Biochemist: The target is a DUF3872 domain-containing protein from Flavobacterium: MKSIFKYKNFGFTAPFKYLWLFFVLMLSTSLLSSCEKEDLEIQKDFPFEVSVMPIPVAIANGQTVELRLTIQRKDRYSGNQYFIRYFQYEGLGLLRYDQQHSFVPNNLYAVPAEQFRLYYTSQAYVTHSFTLWISDNFGNEKQLNFQLNSINR

The starting design is a 92-residue minibinder: SNAKEEFNELESLMDKAEEEVGKELEKKSKRMARRFRLKVRAAKRILQSLYQDYRIAKERGEEEAEEPVKFVIRMMLILFILWVLAVLKKAN

Co-folded model of the target and the binder:
Amino acid sequence: MKSIFKYKNFGFTAPFKYLWLFFVLMLSTSLLSSCEKEDLEIQKDFPFEVSVMPIPVAIANGQTVELRLTIQRKDRYSGNQYFIRYFQYEGLGLLRYDQQHSFVPNNLYAVPAEQFRLYYTSQAYVTHSFTLWISDNFGNEKQLNFQLNSINR
Amino acid sequence: SNAKEEFNELESLMDKAEEEVGKELEKKSKRMARRFRLKVRAAKRILQSLYQDYRIAKERGEEEAEEPVKFVIRMMLILFILWVLAVLKKAN
Repeated sequence: MKSIFKYKNFGFTAPFKYLWLFFVLMLSTSLLSSCEKEDLEIQKDFPFEVSVMPIPVAIANGQTVELRLTIQRKDRYSGNQYFIRYFQYEGLGLLRYDQQHSFVPNNLYAVPAEQFRLYYTSQAYVTHSFTLWISDNFGNEKQLNFQLNSINR
Repeated sequence: SNAKEEFNELESLMDKAEEEVGKELEKKSKRMARRFRLKVRAAKRILQSLYQDYRIAKERGEEEAEEPVKFVIRMMLILFILWVLAVLKKAN
């Protein structure tokens, strides 16, 4: 005799899943305070700045805007590695390098050069708001905020 | 309030704490301040990942996701505040 095992509706609505993840997160944060990797990576401090060429204040749906970014280093160290991630707060759009797949929000991507270009394509007739974080392998991070108004109201 | 508003409030608190508490810790130790900032950034990334999952669920029409996400955000808020206070007490 087969017993029917319920597998349905486990998905997103399981509150114990979220509570357990939260406790694991807090415990993981406490454990990170003893991480030796951080000490090895942070023995030297190589600050950087990021500049962005001016962009239009508004975007039409379907329009692509080019973001030109430059990483400016005060000290040149060949061991520096730079990473980028983004997060979309408002609106809908796709962000990518040239001829590349669109970024997944919050994923880290390698920055290919000290000067590089990103392309943002609007997919909605609303205000767009997204943020970029550029980080290095030494714990430095810069935040860049972008807001684009809708042309077609 | 809805999950978006509660996400924005907690994220703003995390940003403010990173700047203000980070500056206070830096007066005592650059290493202590850097550790604090990195932990806040890690917590913020997980908060953002939770909110991204909520945005996806909402686009699918899963209205039942609203209350569980708000609950987790509120728990993260309480624990974040307690953790920051503990960090400040230890530094003094």

Where do they meet?

Structural biologist: Binder helices 1 and 2 lie against target strands bearing R85, F87, Y89 and E141, while helix 3 touches the target's Y18. Every structure and binding change here is a computed prediction, with nothing measured.

Biochemist: Take R31H, in helix 2. The arginine forms a salt bridge with the target's D39. How does affinity compare?

Structural biologist: Predicted affinity is comparable, so the starting design remains the baseline. Histidine hydrogen-bonds to D39 and rests against it, perhaps replacing the salt bridge adequately.

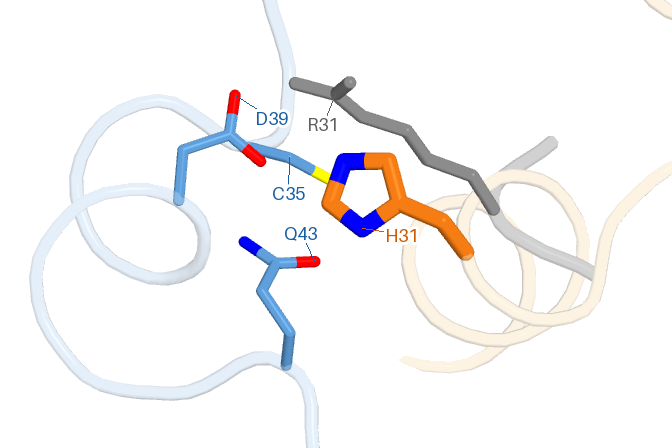
R31H near target C35, D39 and Q43, with the old side chain gray, the new one orange and target residues blue. The close-ups each come from a single predicted structure, whose polar contacts are dashed; the text goes by what most predictions agree on, which may be fewer bonds.

Biochemist: What about A43V with P68A? A43, in helix 2, has no stable partner; P68, in helix 3, touches target Y18.

Structural biologist: This mutant is predicted to bind better and becomes the baseline. V43 reaches target L32, while A68 keeps Y18. Added hydrophobic packing may help, but neither edit is tested alone.

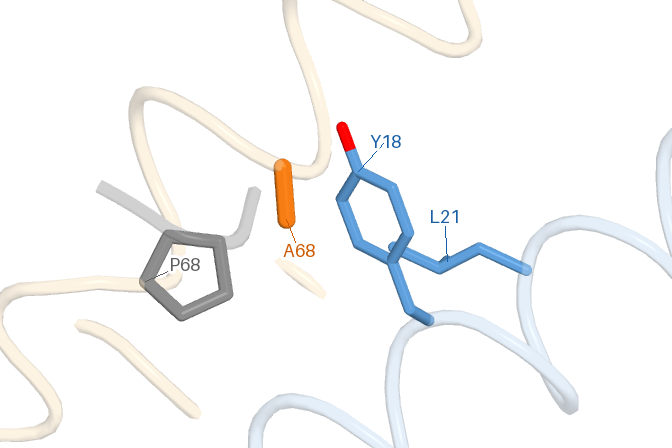
P68A beside target Y18 and L21.

Biochemist: Does V43F, enlarging that contact with L32, retain the baseline's binding?

Structural biologist: In the model it does, and valine stays. The binder shifts and phenylalanine still meets L32, suggesting room for bulk but no reward for it.

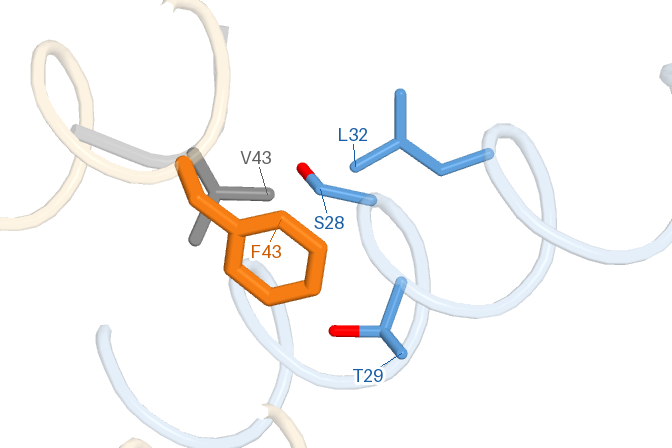
V43F with target S28, T29 and L32.

Biochemist: Consider L38Y and R41Y in helix 2. L38 grazes target G139; R41 hydrogen-bonds to that glycine's backbone and forms a salt bridge with target E141.

Structural biologist: Predicted affinity is far lower, so both are dropped. No reliable arrangement emerges to inspect. Tyrosine cannot replace arginine's charge, though bulk at 38 could also matter.

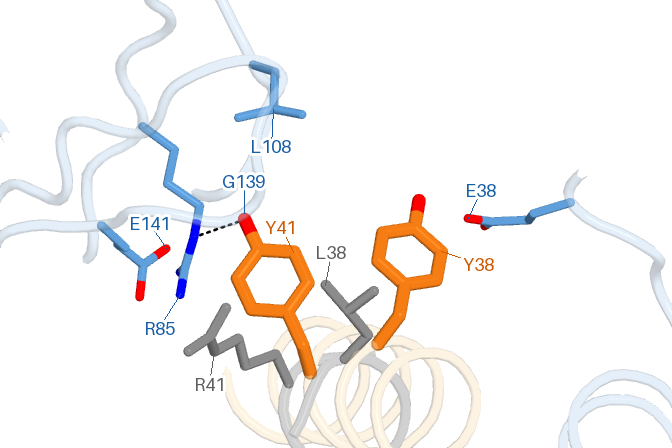
R41Y and L38Y with target E38, R85, L108, G139 and E141.

Biochemist: And R45S? This helix 2 arginine lies against target R85, despite their like charges, touches L108 and hydrogen-bonds to the N106 backbone.

Structural biologist: It is expected to bind less well, so R45 stays. Serine only brushes N106. The long side chain's packing and hydrogen bond apparently outweigh any repulsion.

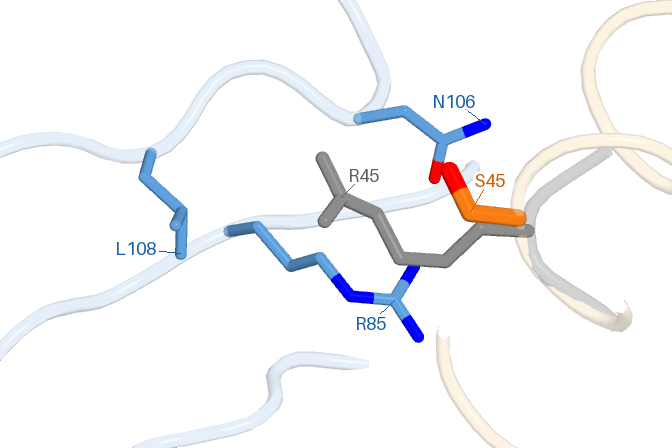
R45S among target R85, N106 and L108.

Biochemist: How does I56E fare? That helix 2 isoleucine has no lasting target contact.

Structural biologist: It exceeds the baseline's predicted binding and is carried forward. Glutamate has no steady partner either, but the binder shifts: its K39, I46 and F71 meet target L31, L27 and L21, respectively. The benefit may be indirect, through better seating on that hydrophobic helix.

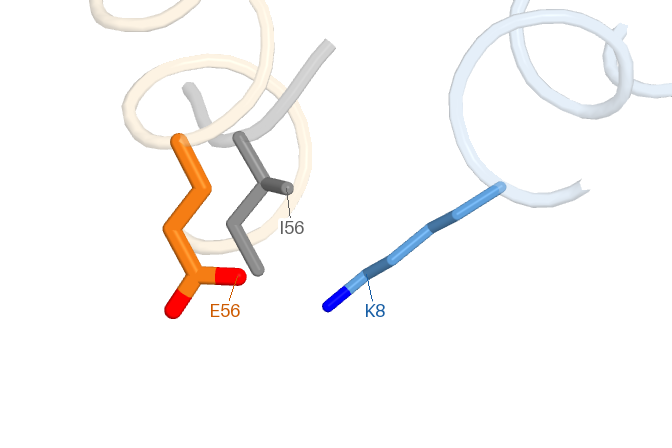
I56E with target K8.

Biochemist: Now F7A with L50I. F7, in helix 1, sits against target F87 and Y89; L50, in helix 2, against target W20.

Structural biologist: Computed affinity is much lower, and the baseline stands. The binder moves and both positions lose their partners. Alanine lacks the ring's reach and isoleucine branches differently from leucine, so either could be responsible.

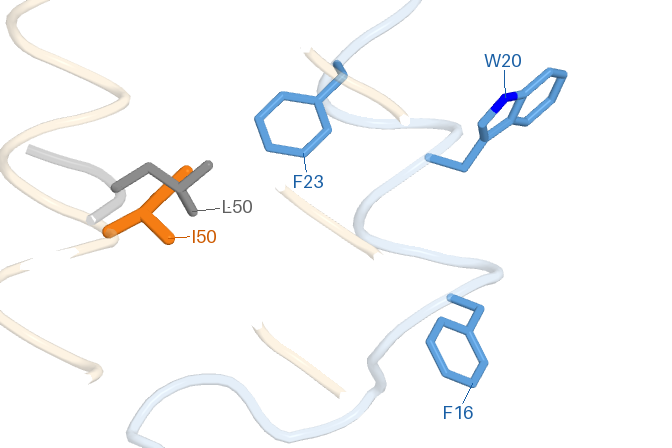
L50I near target F16, W20 and F23.

Biochemist: What happens with R55N and W83I? R55, in helix 2, hydrogen-bonds to the target backbone at Q88 and Y89. W83, in helix 3, contacts target L32.

Structural biologist: The prediction is weaker binding, so neither is kept. The pose moves, and neither replacement holds a contact. Both may simply be too short.

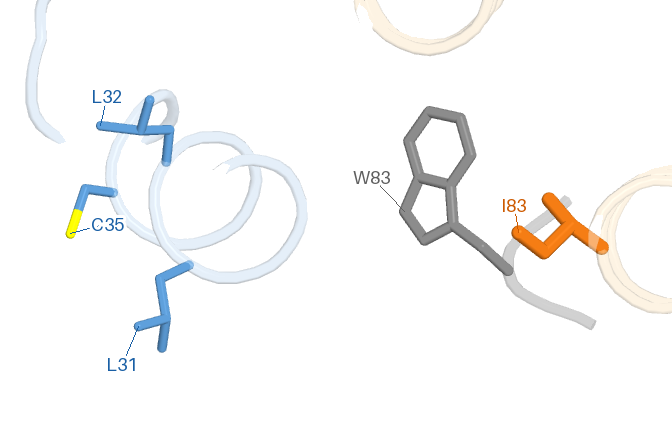
W83I with target L31, L32 and C35.

Biochemist: And F71W, where the helix 3 phenylalanine leans on target L21?

Structural biologist: It falls short of the baseline in the model and is set aside. The binder shifts and tryptophan finds no stable partner, so the larger ring may fit poorly.

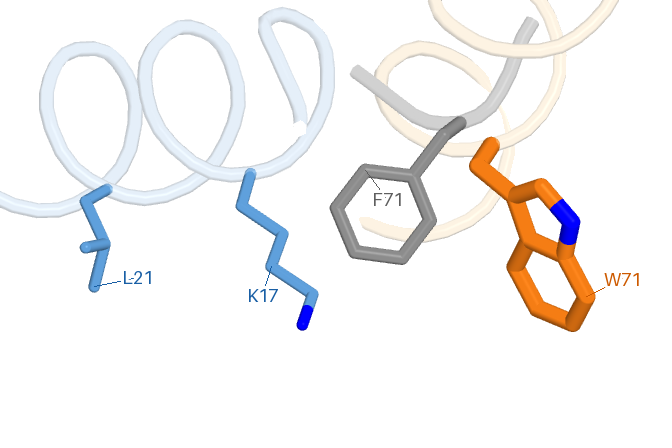
F71W near target K17 and L21.

Biochemist: Suppose we combine R41G and K90A. R41 holds target G139 and E141; K90, in helix 3, touches target E36.

Structural biologist: Predicted affinity drops sharply, leaving the baseline unchanged. Both positions lose contact as the binder moves. Glycine removes a salt bridge and tends to destabilize helices. Both mutants lacking R41 fare badly, although each carries another edit.

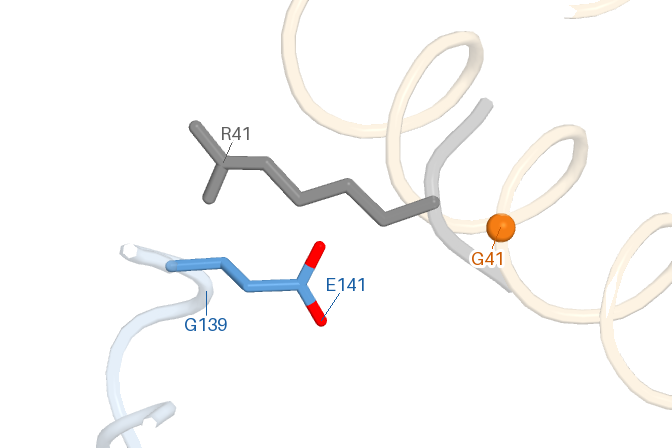
R41G with target G139 and E141.

Biochemist: Take E11W, F71W and W83Y together. E11, in helix 1, hydrogen-bonds to target Y89, while F71 and W83 contact target L21 and L32.

Structural biologist: This is expected to bind far less well and is discarded. The model cannot place it confidently. F71W is unfavorable alone, and losing E11's hydrogen bond may add to the cost.

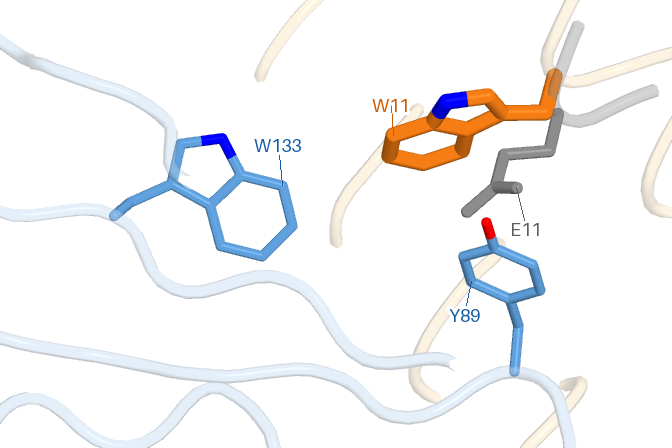
E11W near target Y89 and W133.

Biochemist: What of S49D, L79K and W83F? S49, in helix 2, hydrogen-bonds to target N106. In helix 3, L79 skims target L25 and S28, and W83 meets L32.

Structural biologist: The mutant exceeds the baseline's computed binding and replaces it. D49 keeps N106, F83 keeps L32, and K79 grazes target T29 and L32. With the binder shifted, its Q48, Q52 and D53 gain contacts with target N106, F87 and W20, respectively, though F71 leaves L21. That reseating may explain the gain, which belongs to the edits jointly.

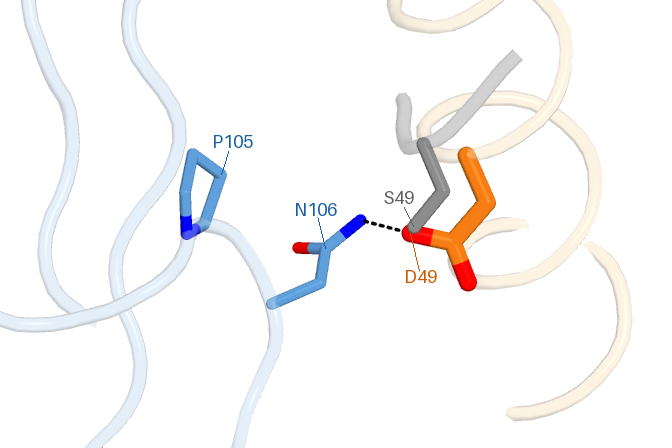
S49D beside target P105 and N106.

Biochemist: Consider V72R and F80H in helix 3. V72 contacts target L21, and F80 only brushes L32.

Structural biologist: Modelled affinity is far lower, so both are rejected. The binder adopts a different pose, with R72 unpartnered and H80 against target W20. Charged or polar groups plausibly suit this hydrophobic face poorly.

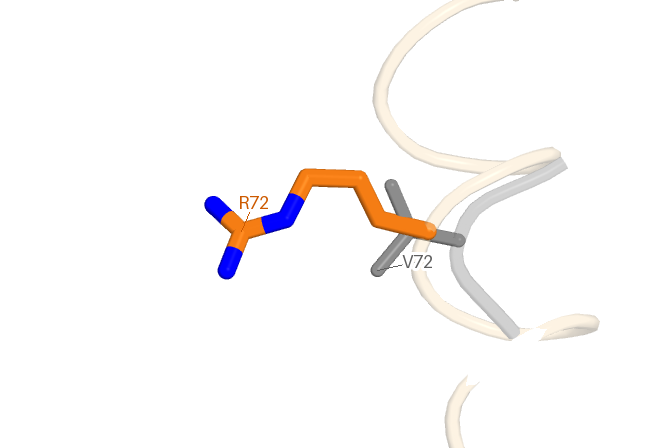
V72R, with the old binder overlaid on the new pose and no target residue close enough to draw.

Biochemist: How about R31M with K79H? R31 now rests on target L40, and K79 lightly touches T29 and L32.

Structural biologist: It should bind about as well, by prediction, so the baseline stays. M31 meets target D39, and H79 has no steady contact. Neither original charge seems essential.

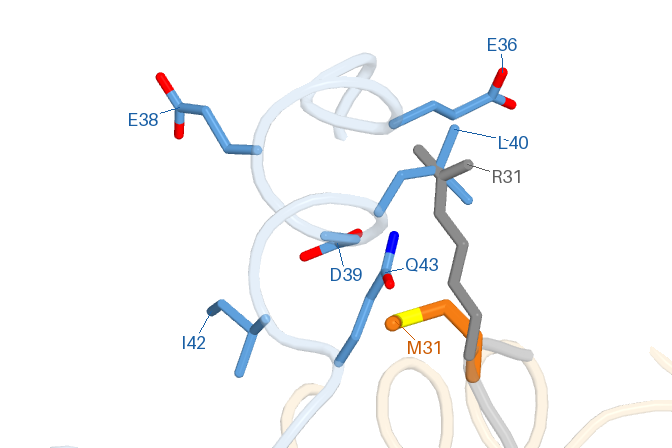
R31M among target E36, E38, D39, L40, I42 and Q43.

Biochemist: Take R31K, R34Y and K39T, all in helix 2. R31 touches target L40, R34 lies against F138 and hydrogen-bonds to its backbone, and K39 bonds to the S34 backbone.

Structural biologist: Predicted binding is retained, and the edits are not adopted. In a shifted pose, K31 meets target E38, Y34 covers F138 and G139, and T39 grazes L32. The tyrosine's packing may offset the lost hydrogen bonds.

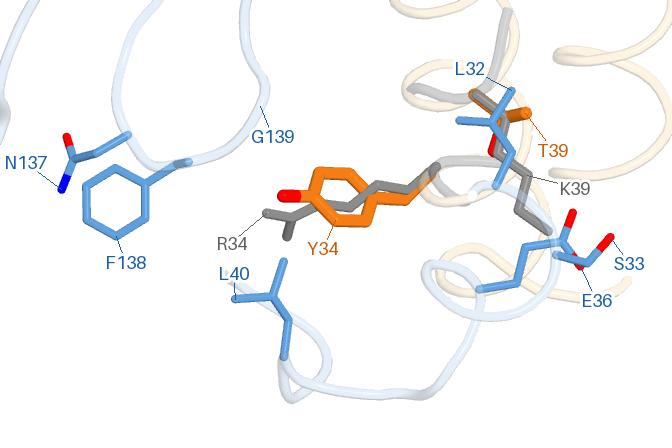
R34Y and K39T with target L32, S33, E36, L40, N137, F138 and G139.

Biochemist: And F7Y with K30Y? F7 contacts target F87 and Y89; K30, in helix 2, has no regular partner.

Structural biologist: Computed affinity is much lower, so the baseline holds. Y7 keeps Y89 but loses F87, Y30 finds no stable contact, and binder Q48 loses its bond to target N106. The added hydroxyl at 7 may fit poorly, but K30Y cannot be excluded.

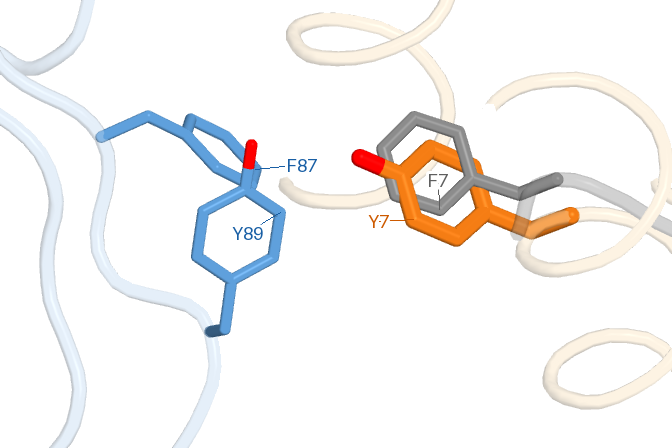
F7Y beside target F87 and Y89.

Biochemist: What about K44R and A57M in helix 2? K44 skims target R85, W133 and Q143, while A57 has no persistent contact.

Structural biologist: Binding is predicted to be about the same, and neither is kept. R44 hydrogen-bonds to target Y89 and M57 brushes W20, apparently to little net effect.

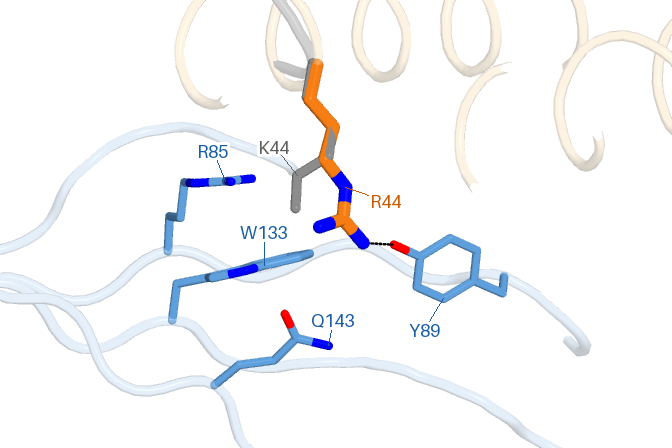
K44R with target R85, Y89, W133 and Q143.

Biochemist: Which design is best overall?

Structural biologist: The one carrying A43V, S49D, I56E, P68A, L79K and W83F. It has a confidently modelled interface and far better predicted binding than the start: SNAKEEFNELESLMDKAEEEVGKELEKKSKRMARRFRLKVRAVKRILQDLYQDYREAKERGEEEAEEAVKFVIRMMLIKFILFVLAVLKKAN

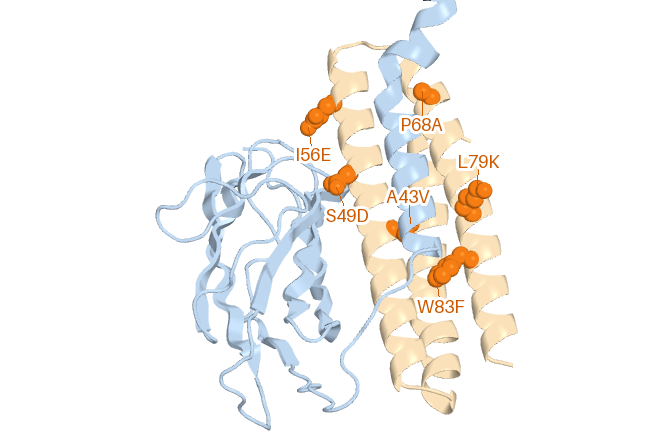
The final complex, target pale blue and binder pale orange, with side chains that differ from the start as orange spheres.

Biochemist: So what does this target want from a binder?

Structural biologist: The predictions favor covering two surfaces. The target's hydrophobic helix, from W20 to L32, takes nonpolar binder residues: V43, I46, L50, V72, M75, M76 and F83. Its strands and nearby loops take a phenylalanine at binder position 7, against F87 and Y89, plus polar partners: R41 for E141, R45 and D49 for N106, E11 and Q48 for Y89, and R55 for the backbone there. Glutamate is favored over isoleucine at 56, apparently indirectly, while 31 tolerates several side chains.

Single edits argue against serine at 45 and tryptophan at 71. Combined edits suggest, less certainly, avoiding replacements for F7 or R41, shorter side chains at 55, and added charge or polarity at 72 and 80.